# Minibinder substitutions against prophage integrase IntS

Target, prophage integrase IntS (possibly a single domain of it): MALSDTAIRNAKPQTKQYKLFDGGGLFLIVRPTGAKLWRLKYRFGGKELQLSIGTYPETTLKEARERREDARRTMDAGADPSVERKKVAAAAVLAAGSTFSVIAEE

Starting binder, 74 residues: GPADNVVLSPEVLAALRAARGDPVKTEKVLDKYVLGHLSEPKPERGLDLFDRLAKKNGRITEEDFREVVAVALQ

In silico complex, binder last:
């Protein structure tokens, strides 16, 4: 059964994280901290992967579903929807073996 | 230490300061800037460490965050 906004709002954190499923690979992780993280499970290049598509409530159920459809269109075009997001992770971390840099102080 | 190779961008540092060590807000920063762009199993390792630090300390310091990032990227 697809999620409702009420079910998401009322989901309480537990000792271990758990998942609420909307279908089509879209699910919400309810973290022990209380954070609610949107994920899309998909397959690409023979591997099962996950894509973060936002956090509740900043990203609504409607927005999460729209982002799922956007990711599907990207995969239909033959591309991995995670490619652009890898640039953000790389910007957070310098190459291995680097000493402390001025960037971290700004 | 493994965190020595982690240099956080000004945007990430600003987000961490806005979170003020709050585990929920800090976890959202981690997801937005780091874990959300990684495939399993690497995000899981970072989340496990985050859970231990949040439980033990109640707050997530900048150094704690760097350690979580270092683990998540290995």
């Amino acid at each position: 059964m697809a999620l409702s906004d009420t079910a998401i709002r009322n989901a309480k954190p537990q000792t271990k994280q758990y998942k609420l499923f909307d279908g089509g690979g879209l699910f919400l992780i309810v973290r022990p901290t209380g954070a609610k993280l949107w994920r899309l499970k998909y397959r690409f290049g023979g591997k099962e992967l996950q894509l973060s598509i936002g956090t509740y409530p900043e990203t609504t159920l409607k927005e999460a579903r729209e982002r799922r459809e956007d990711a599907r269109r990207t995969m239909d075009a033959g591309a991995d929807p995670s490619v652009e997001r890898k640039k953000v992770a790389a910007a957070a971390v310098l190459a291995a073996g680097s000493t402390f840099s001025v960037i971290a102080e700004e | 230490g493994p965190a020595d190779n982690v240099v956080l961008s000004p945007e990430v540092l600003a987000a961490l300061r806005a979170a003020r060590g709050d585990p929920v807000k800090t976890e959202k920063v981690l997801d937005k800037y780091v874990l959300g762009h990684l495939s399993e199993p690497k995000p899981e390792r970072g989340l496990d460490l985050f859970d231990r630090l949040a439980k033990k300390n109640g707050r997530i310091t900048e150094e704690d965050f760097r350690e979580v990032v270092a683990v998540a990227l290995q």

The site centred on target strands bearing Arg31, Ala35, Leu37, Arg39, Gln50 and Ser52. Around them lay loop residues Pro32, Thr33, Thr55 and Glu58, the helical Arg85, and the target's C-terminal tail. The starting binder engaged this surface mainly through helix 2. All structures and binding outcomes here were computed, and none was measured.

## The strand face and its edges

Step 1 introduced p.Pro43Arg and p.Leu47His, whose predicted effect was stronger binding. In binder helix 3, Leu47 had only grazed target Gln17 and Arg31, whereas histidine rested against Arg31. Pro43 had lacked a steady contact, and its replacement put a positive charge near target Arg39, which is no obvious advantage. The binder shifted, pairing its Lys42 with target Glu106 and bringing its Phe50 onto target Thr33, but losing a backbone hydrogen bond to target Ser52. Neither substitution could be credited alone. Both were carried forward as the running best.

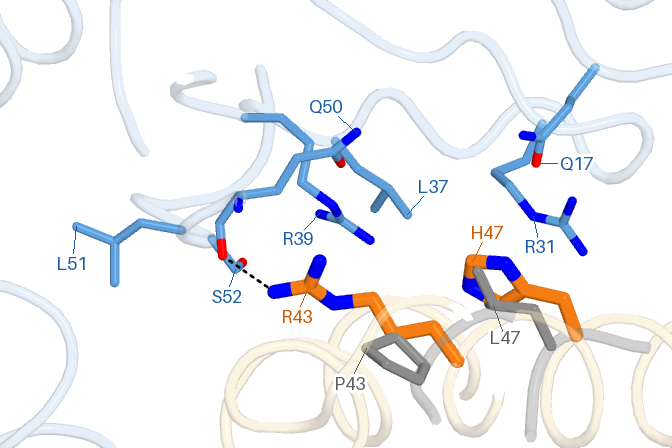
Binder p.Leu47His and p.Pro43Arg near target Arg31, Arg39 and Gln50, with old side chains gray, new ones orange and target residues blue. These views use one predicted model apiece and draw its polar contacts as dashes; some don't hold up in repeat predictions, and the text doesn't count them.

In step 2, p.Asn5Val, p.His37Glu and p.His47Leu sharply lowered predicted binding, leaving no reliable placement of the binder. Its loop residue Asn5 had made no steady contact, but His37 had hydrogen-bonded to the backbone of target Arg85, and His47 had lain against target Arg31. Losing either histidine might have mattered. The set was dropped.

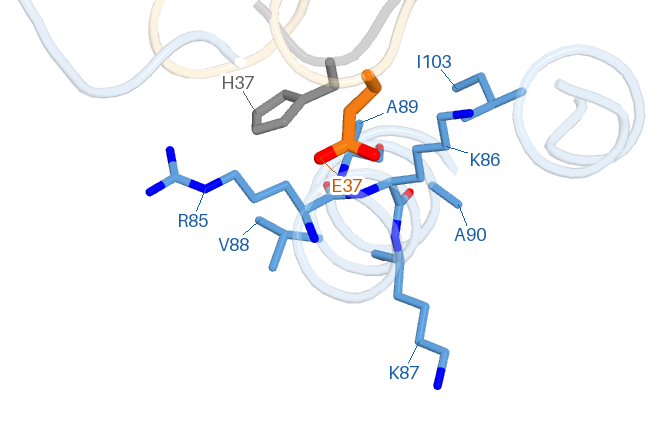
Binder p.His37Glu near target Arg85 and Ala89, with the variant laid onto the earlier design's pose.

Step 3 made p.Val24Arg and p.His37Glu, and scoring placed the pair above the running best. In binder helix 2, Val24 had touched target Thr33 and Ala35, and the longer arginine covered Gly34 too. Binder Glu37 kept target Ala89 but let go of Arg85. As the pose moved, binder Glu40 hydrogen-bonded to target Gln50 and binder Asp31 reached target Thr55, while the salt bridge to target Glu106 disappeared. Both substitutions were kept, suggesting that Glu37 alone did not explain step 2.

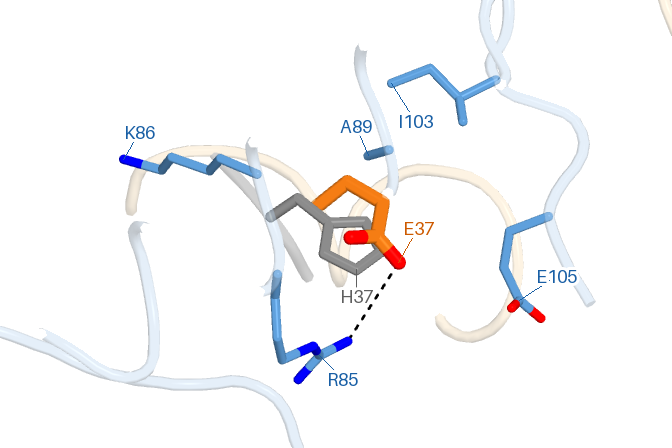
Binder p.His37Glu beside target Arg85, Ala89 and Glu105.

Introduced in step 4, p.Pro23Lys and p.Val34Leu gave a predicted affinity that was badly compromised. Binder Lys23 touched target Thr33 as proline had, and binder Leu34 lost only valine's glancing contact with target Val102. The pose shifted, but these small contact changes did not explain the loss. Neither was retained.

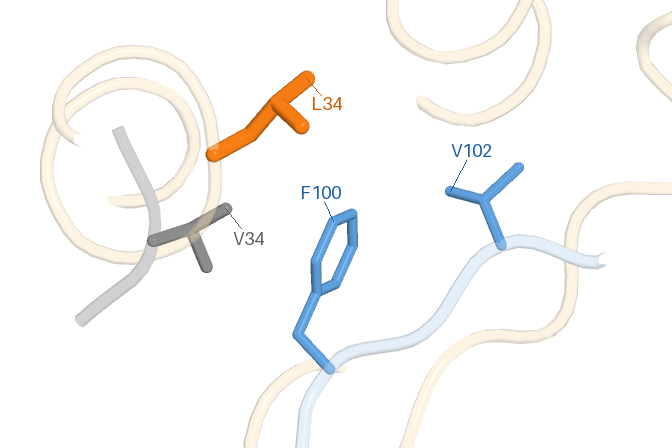
Binder p.Val34Leu near target Phe100 and Val102.

For step 5, the computed verdict on p.Asp31Gly and p.Glu37Leu was much worse binding, with no dependable pose, and both were discarded. Binder Asp31 had formed a salt bridge with target Arg39, hydrogen-bonded to Ser52 and touched Leu37 and Thr55. Glycine offers no side chain for any of this and tends to destabilize helices. That seemed the likelier cause, since binder Glu37 had contacted only target Ala89.

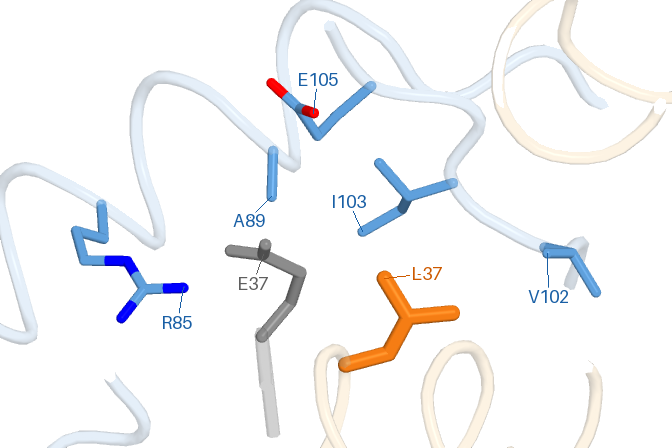
Binder p.Glu37Leu near target Arg85 and Ala89, with the variant superposed on the earlier design's pose.

## Helix 3 and outlying positions

Step 6 combined p.Leu8Tyr and p.Arg43Tyr, whose predicted effect was far weaker binding. Binder Arg43 had hydrogen-bonded to the backbone of target Gln50. Tyrosine also bonded to Gln50, lay against target Ile29 and Arg39, and removed the like-charge pairing. In the shifted pose, binder Glu40 and His47 found polar partners in target Lys19 and Gln17, while loop position 8 lost its faint touch on target Val102. These mostly attractive changes did not account for the result, and the pair was rejected.

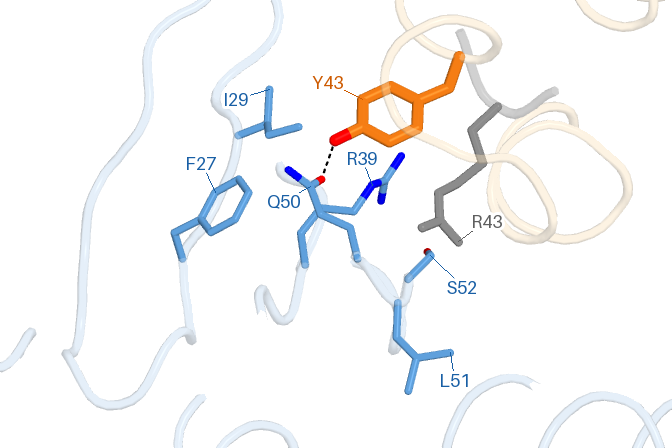
Binder p.Arg43Tyr among target Ile29, Arg39 and Gln50.

In step 7, p.Glu11Asp and p.Leu73Val kept predicted binding about steady. These binder positions, in helices 1 and 4, had no lasting target contact before or after, and each kept its chemical character. The running best stayed as it was.

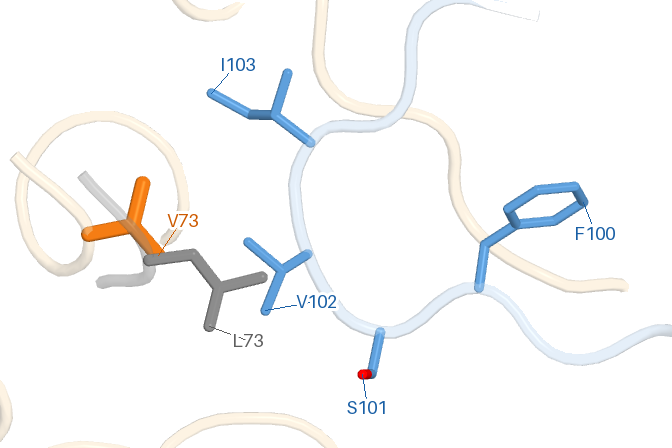
Binder p.Leu73Val with target Phe100 through Ile103.

Step 8 made p.Glu40Asp and p.Leu73Glu, which scored far below the running best and yielded no trustworthy complex. Aspartate is one carbon shorter than glutamate, so binder position 40 may no longer have reached its hydrogen-bond partner, target Gln50. A charge at the previously hydrophobic position 73 might instead have disturbed the binder itself. Both were dropped.

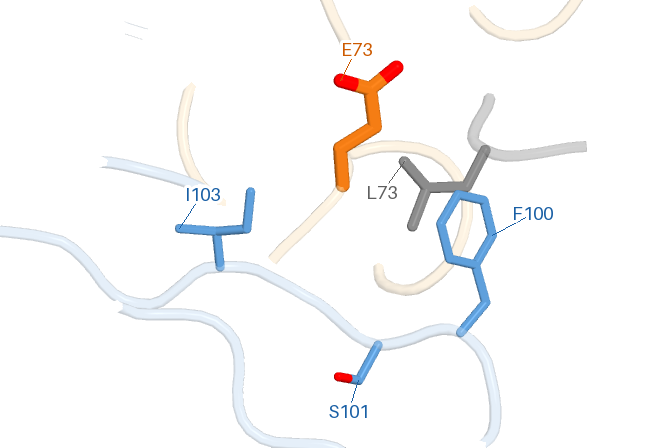
Binder p.Leu73Glu near target Phe100 and Ile103, with the variant placed on the earlier design's pose.

Introduced in step 9, p.Lys42Met and p.His47Asp left the modelled affinity severely reduced. Binder position 42 had no steady contact either way. Binder Asp47 stayed against target Arg31 and added a salt bridge to it, but the pose moved, loosening contact between binder Asp31 and target Thr55, and between binder Glu40 and target Gln50. The new charge pair apparently could not compensate, and the variant was set aside.

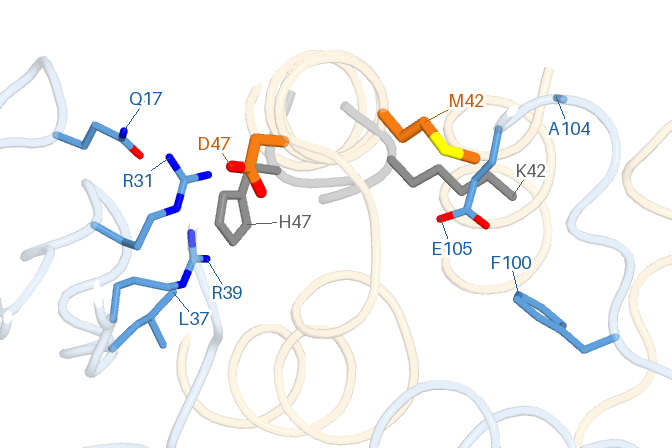
Binder p.His47Asp and p.Lys42Met, with target Arg31, Arg39 and Glu105 among the residues drawn.

## The target's Pro32–Ala35 turn

For step 10, the computed verdict on p.Arg24Met and p.Asp51Val was improved binding. Binder Met24 covered target Thr33, Gly34 and Ala35 as arginine had, suggesting that this patch needed reach more than charge. In helix 3, binder position 51 traded a salt bridge with target Arg31 for nonpolar contact with Pro32, and the shifted pose brought binder His47 onto target Leu37. The pair became the running best, with the credit undivided.

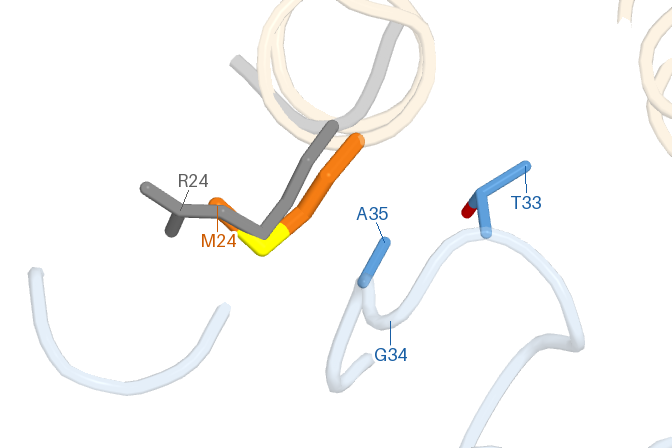
Binder p.Arg24Met against target Thr33, Gly34 and Ala35.

Step 11 brought p.Ser9His, p.Met24Gln and p.His47Glu, whose predicted effect was weaker binding. Binder loop position 9 exchanged contacts with target Ala104 and Glu105 for a light touch on Ala90, while binder Gln24 kept methionine's partners. Binder Glu47 preserved a backbone hydrogen bond with target Arg31 and gained a salt bridge to Arg39, but lost Leu37. As in step 9, an acid here made a charge pair within a poorer design. None was carried forward.

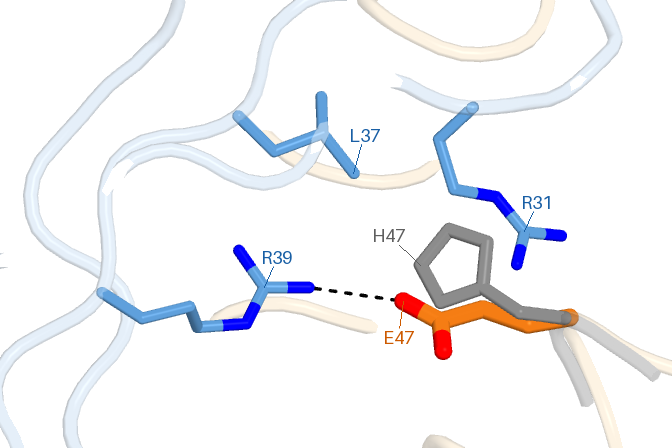
Binder p.His47Glu beside target Arg31, Leu37 and Arg39.

## Helix 2 across the strands

In step 12, p.Asp31Gln and p.Tyr33Gln greatly lowered predicted binding, and no credible pose emerged. Glutamine at binder position 31 could still hydrogen-bond but had no charge to offer target Arg39. Binder Tyr33 had only brushed target Ile103, although its ring may have supported the binder's fold. Both were discarded.

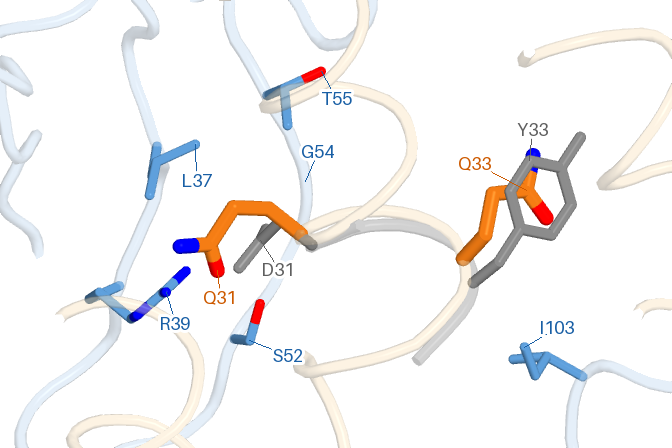
Binder p.Asp31Gln and p.Tyr33Gln near target Arg39, Ser52 and Ile103, with the variant overlaid on the earlier design's pose.

Step 13 made p.Val34Lys and p.Phe50Leu, and scoring put them below the running best, which was unchanged. Binder position 34 had no steady contact in either form. Binder Phe50 had rested on target Thr33, which the smaller leucine scarcely reached, and binder His47 slipped off target Leu37. Looser packing by helix 3 was a plausible cause.

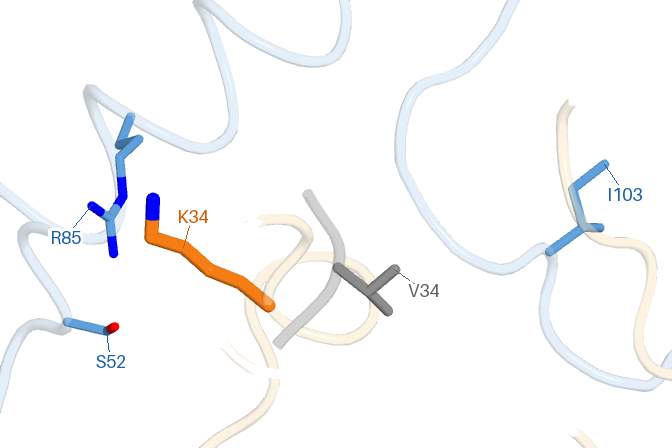
Binder p.Val34Lys with target Ser52, Arg85 and Ile103.

Introduced in step 14, p.Lys28Leu and p.Asp31Tyr gave a greatly diminished predicted affinity and no reliable pose. Binder Lys28 had touched target Ala35 and Thr55, bonded to the backbone of Tyr56 and paired with Glu58. Leucine could make neither polar interaction, while tyrosine replaced the acid facing target Arg39 with a bulky neutral ring. The pair was dropped.

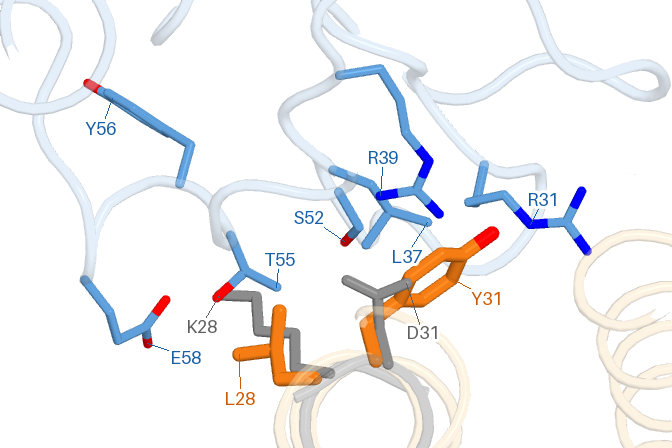
Binder p.Lys28Leu and p.Asp31Tyr near target Arg39, Thr55 and Glu58, with the variant set onto the earlier design's pose.

For step 15, the computed verdict on p.Glu11Val, p.Lys28Leu and p.Asp31Glu was improved binding, and all were kept. Binder Glu31 preserved all of aspartate's contacts, including the salt bridge with target Arg39. Binder Leu28 stayed on target Ala35 and Thr55, and in the shifted pose binder Lys32 took over the pairing with target Glu58. Binder Val11 touched target Glu106, where glutamate had placed a like charge. Since Leu28 was tolerated here, Tyr31 looked the likelier problem in step 14.

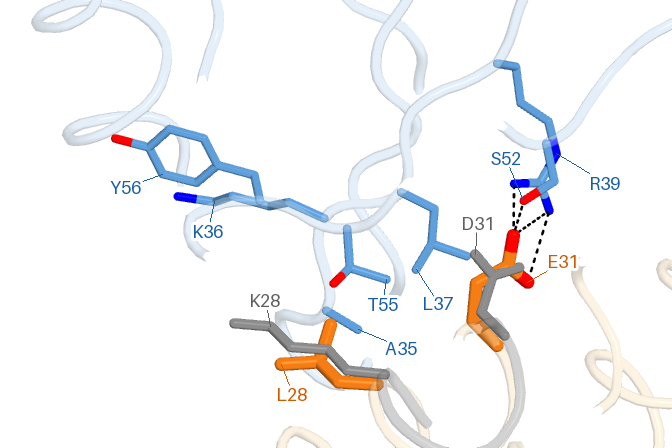
Binder p.Asp31Glu and p.Lys28Leu facing target Ala35, Arg39, Ser52 and Thr55.

Step 16 combined p.Met24Lys and p.Leu28Phe, whose predicted effect was much weaker binding. Binder Phe28 added contacts with target Lys36 and Leu37, but binder Lys24 held only target Gly34, losing Thr33 and Ala35. Arginine had been accepted at position 24, so positive charge alone was an unlikely explanation. The larger ring may have displaced helix 2. Neither substitution was kept.

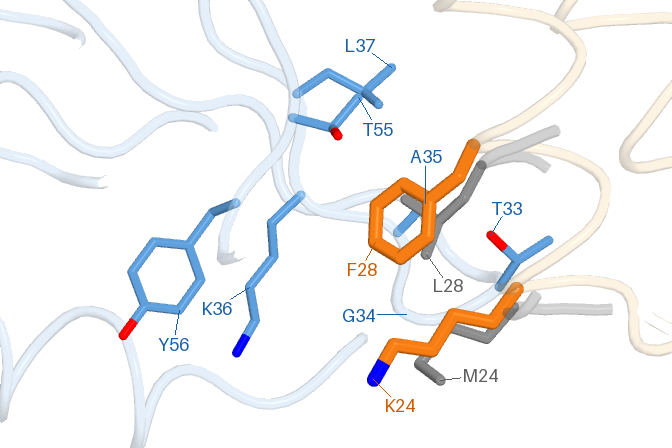
Binder p.Leu28Phe and p.Met24Lys along target Thr33 through Leu37 and Thr55.

## The interface as a whole

The best design overall came from step 15. It had a confidently modelled interface and was predicted to bind far better than the start.

Its sequence: GPADNVVLSPVVLAALRAARGDPMKTELVLEKYVLGELSEPKRERGHDLFVRLAKKNGRITEEDFREVVAVALQ

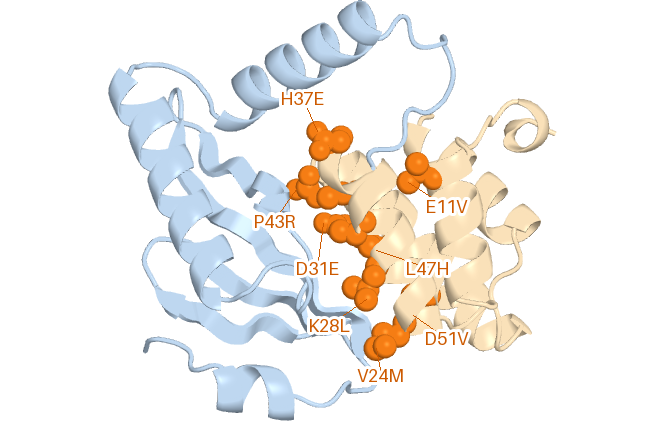
The final complex, with the target pale blue, the binder pale orange and side chains that differ from the start as orange spheres.

The predictions favored an acid, aspartate or glutamate, at binder position 31, facing target Arg39 and Ser52. Further polar contacts joined binder Glu27 to target Arg31 and Thr33, binder Lys32 to target Glu58, binder Glu37 to target Arg85, and binder Glu40 and Arg43 to target Gln50.

Around these, the predictions favored mostly nonpolar cover: binder Met24 over target Thr33 to Ala35, binder Leu28 on target Ala35 and Thr55, binder Phe50 on target Thr33, and binder Val51 on target Pro32. Histidine suited binder position 47, against target Arg31 and Leu37.

They disfavored binders with a neutral residue at 31, an acid at 47, shorter side chains at 40 or 50, or aromatic rings at 28 or 43. Each of these came with other substitutions, so the individual preferences remained inferences. On this target, an added salt bridge or extra contacts did not by themselves signal better predicted binding.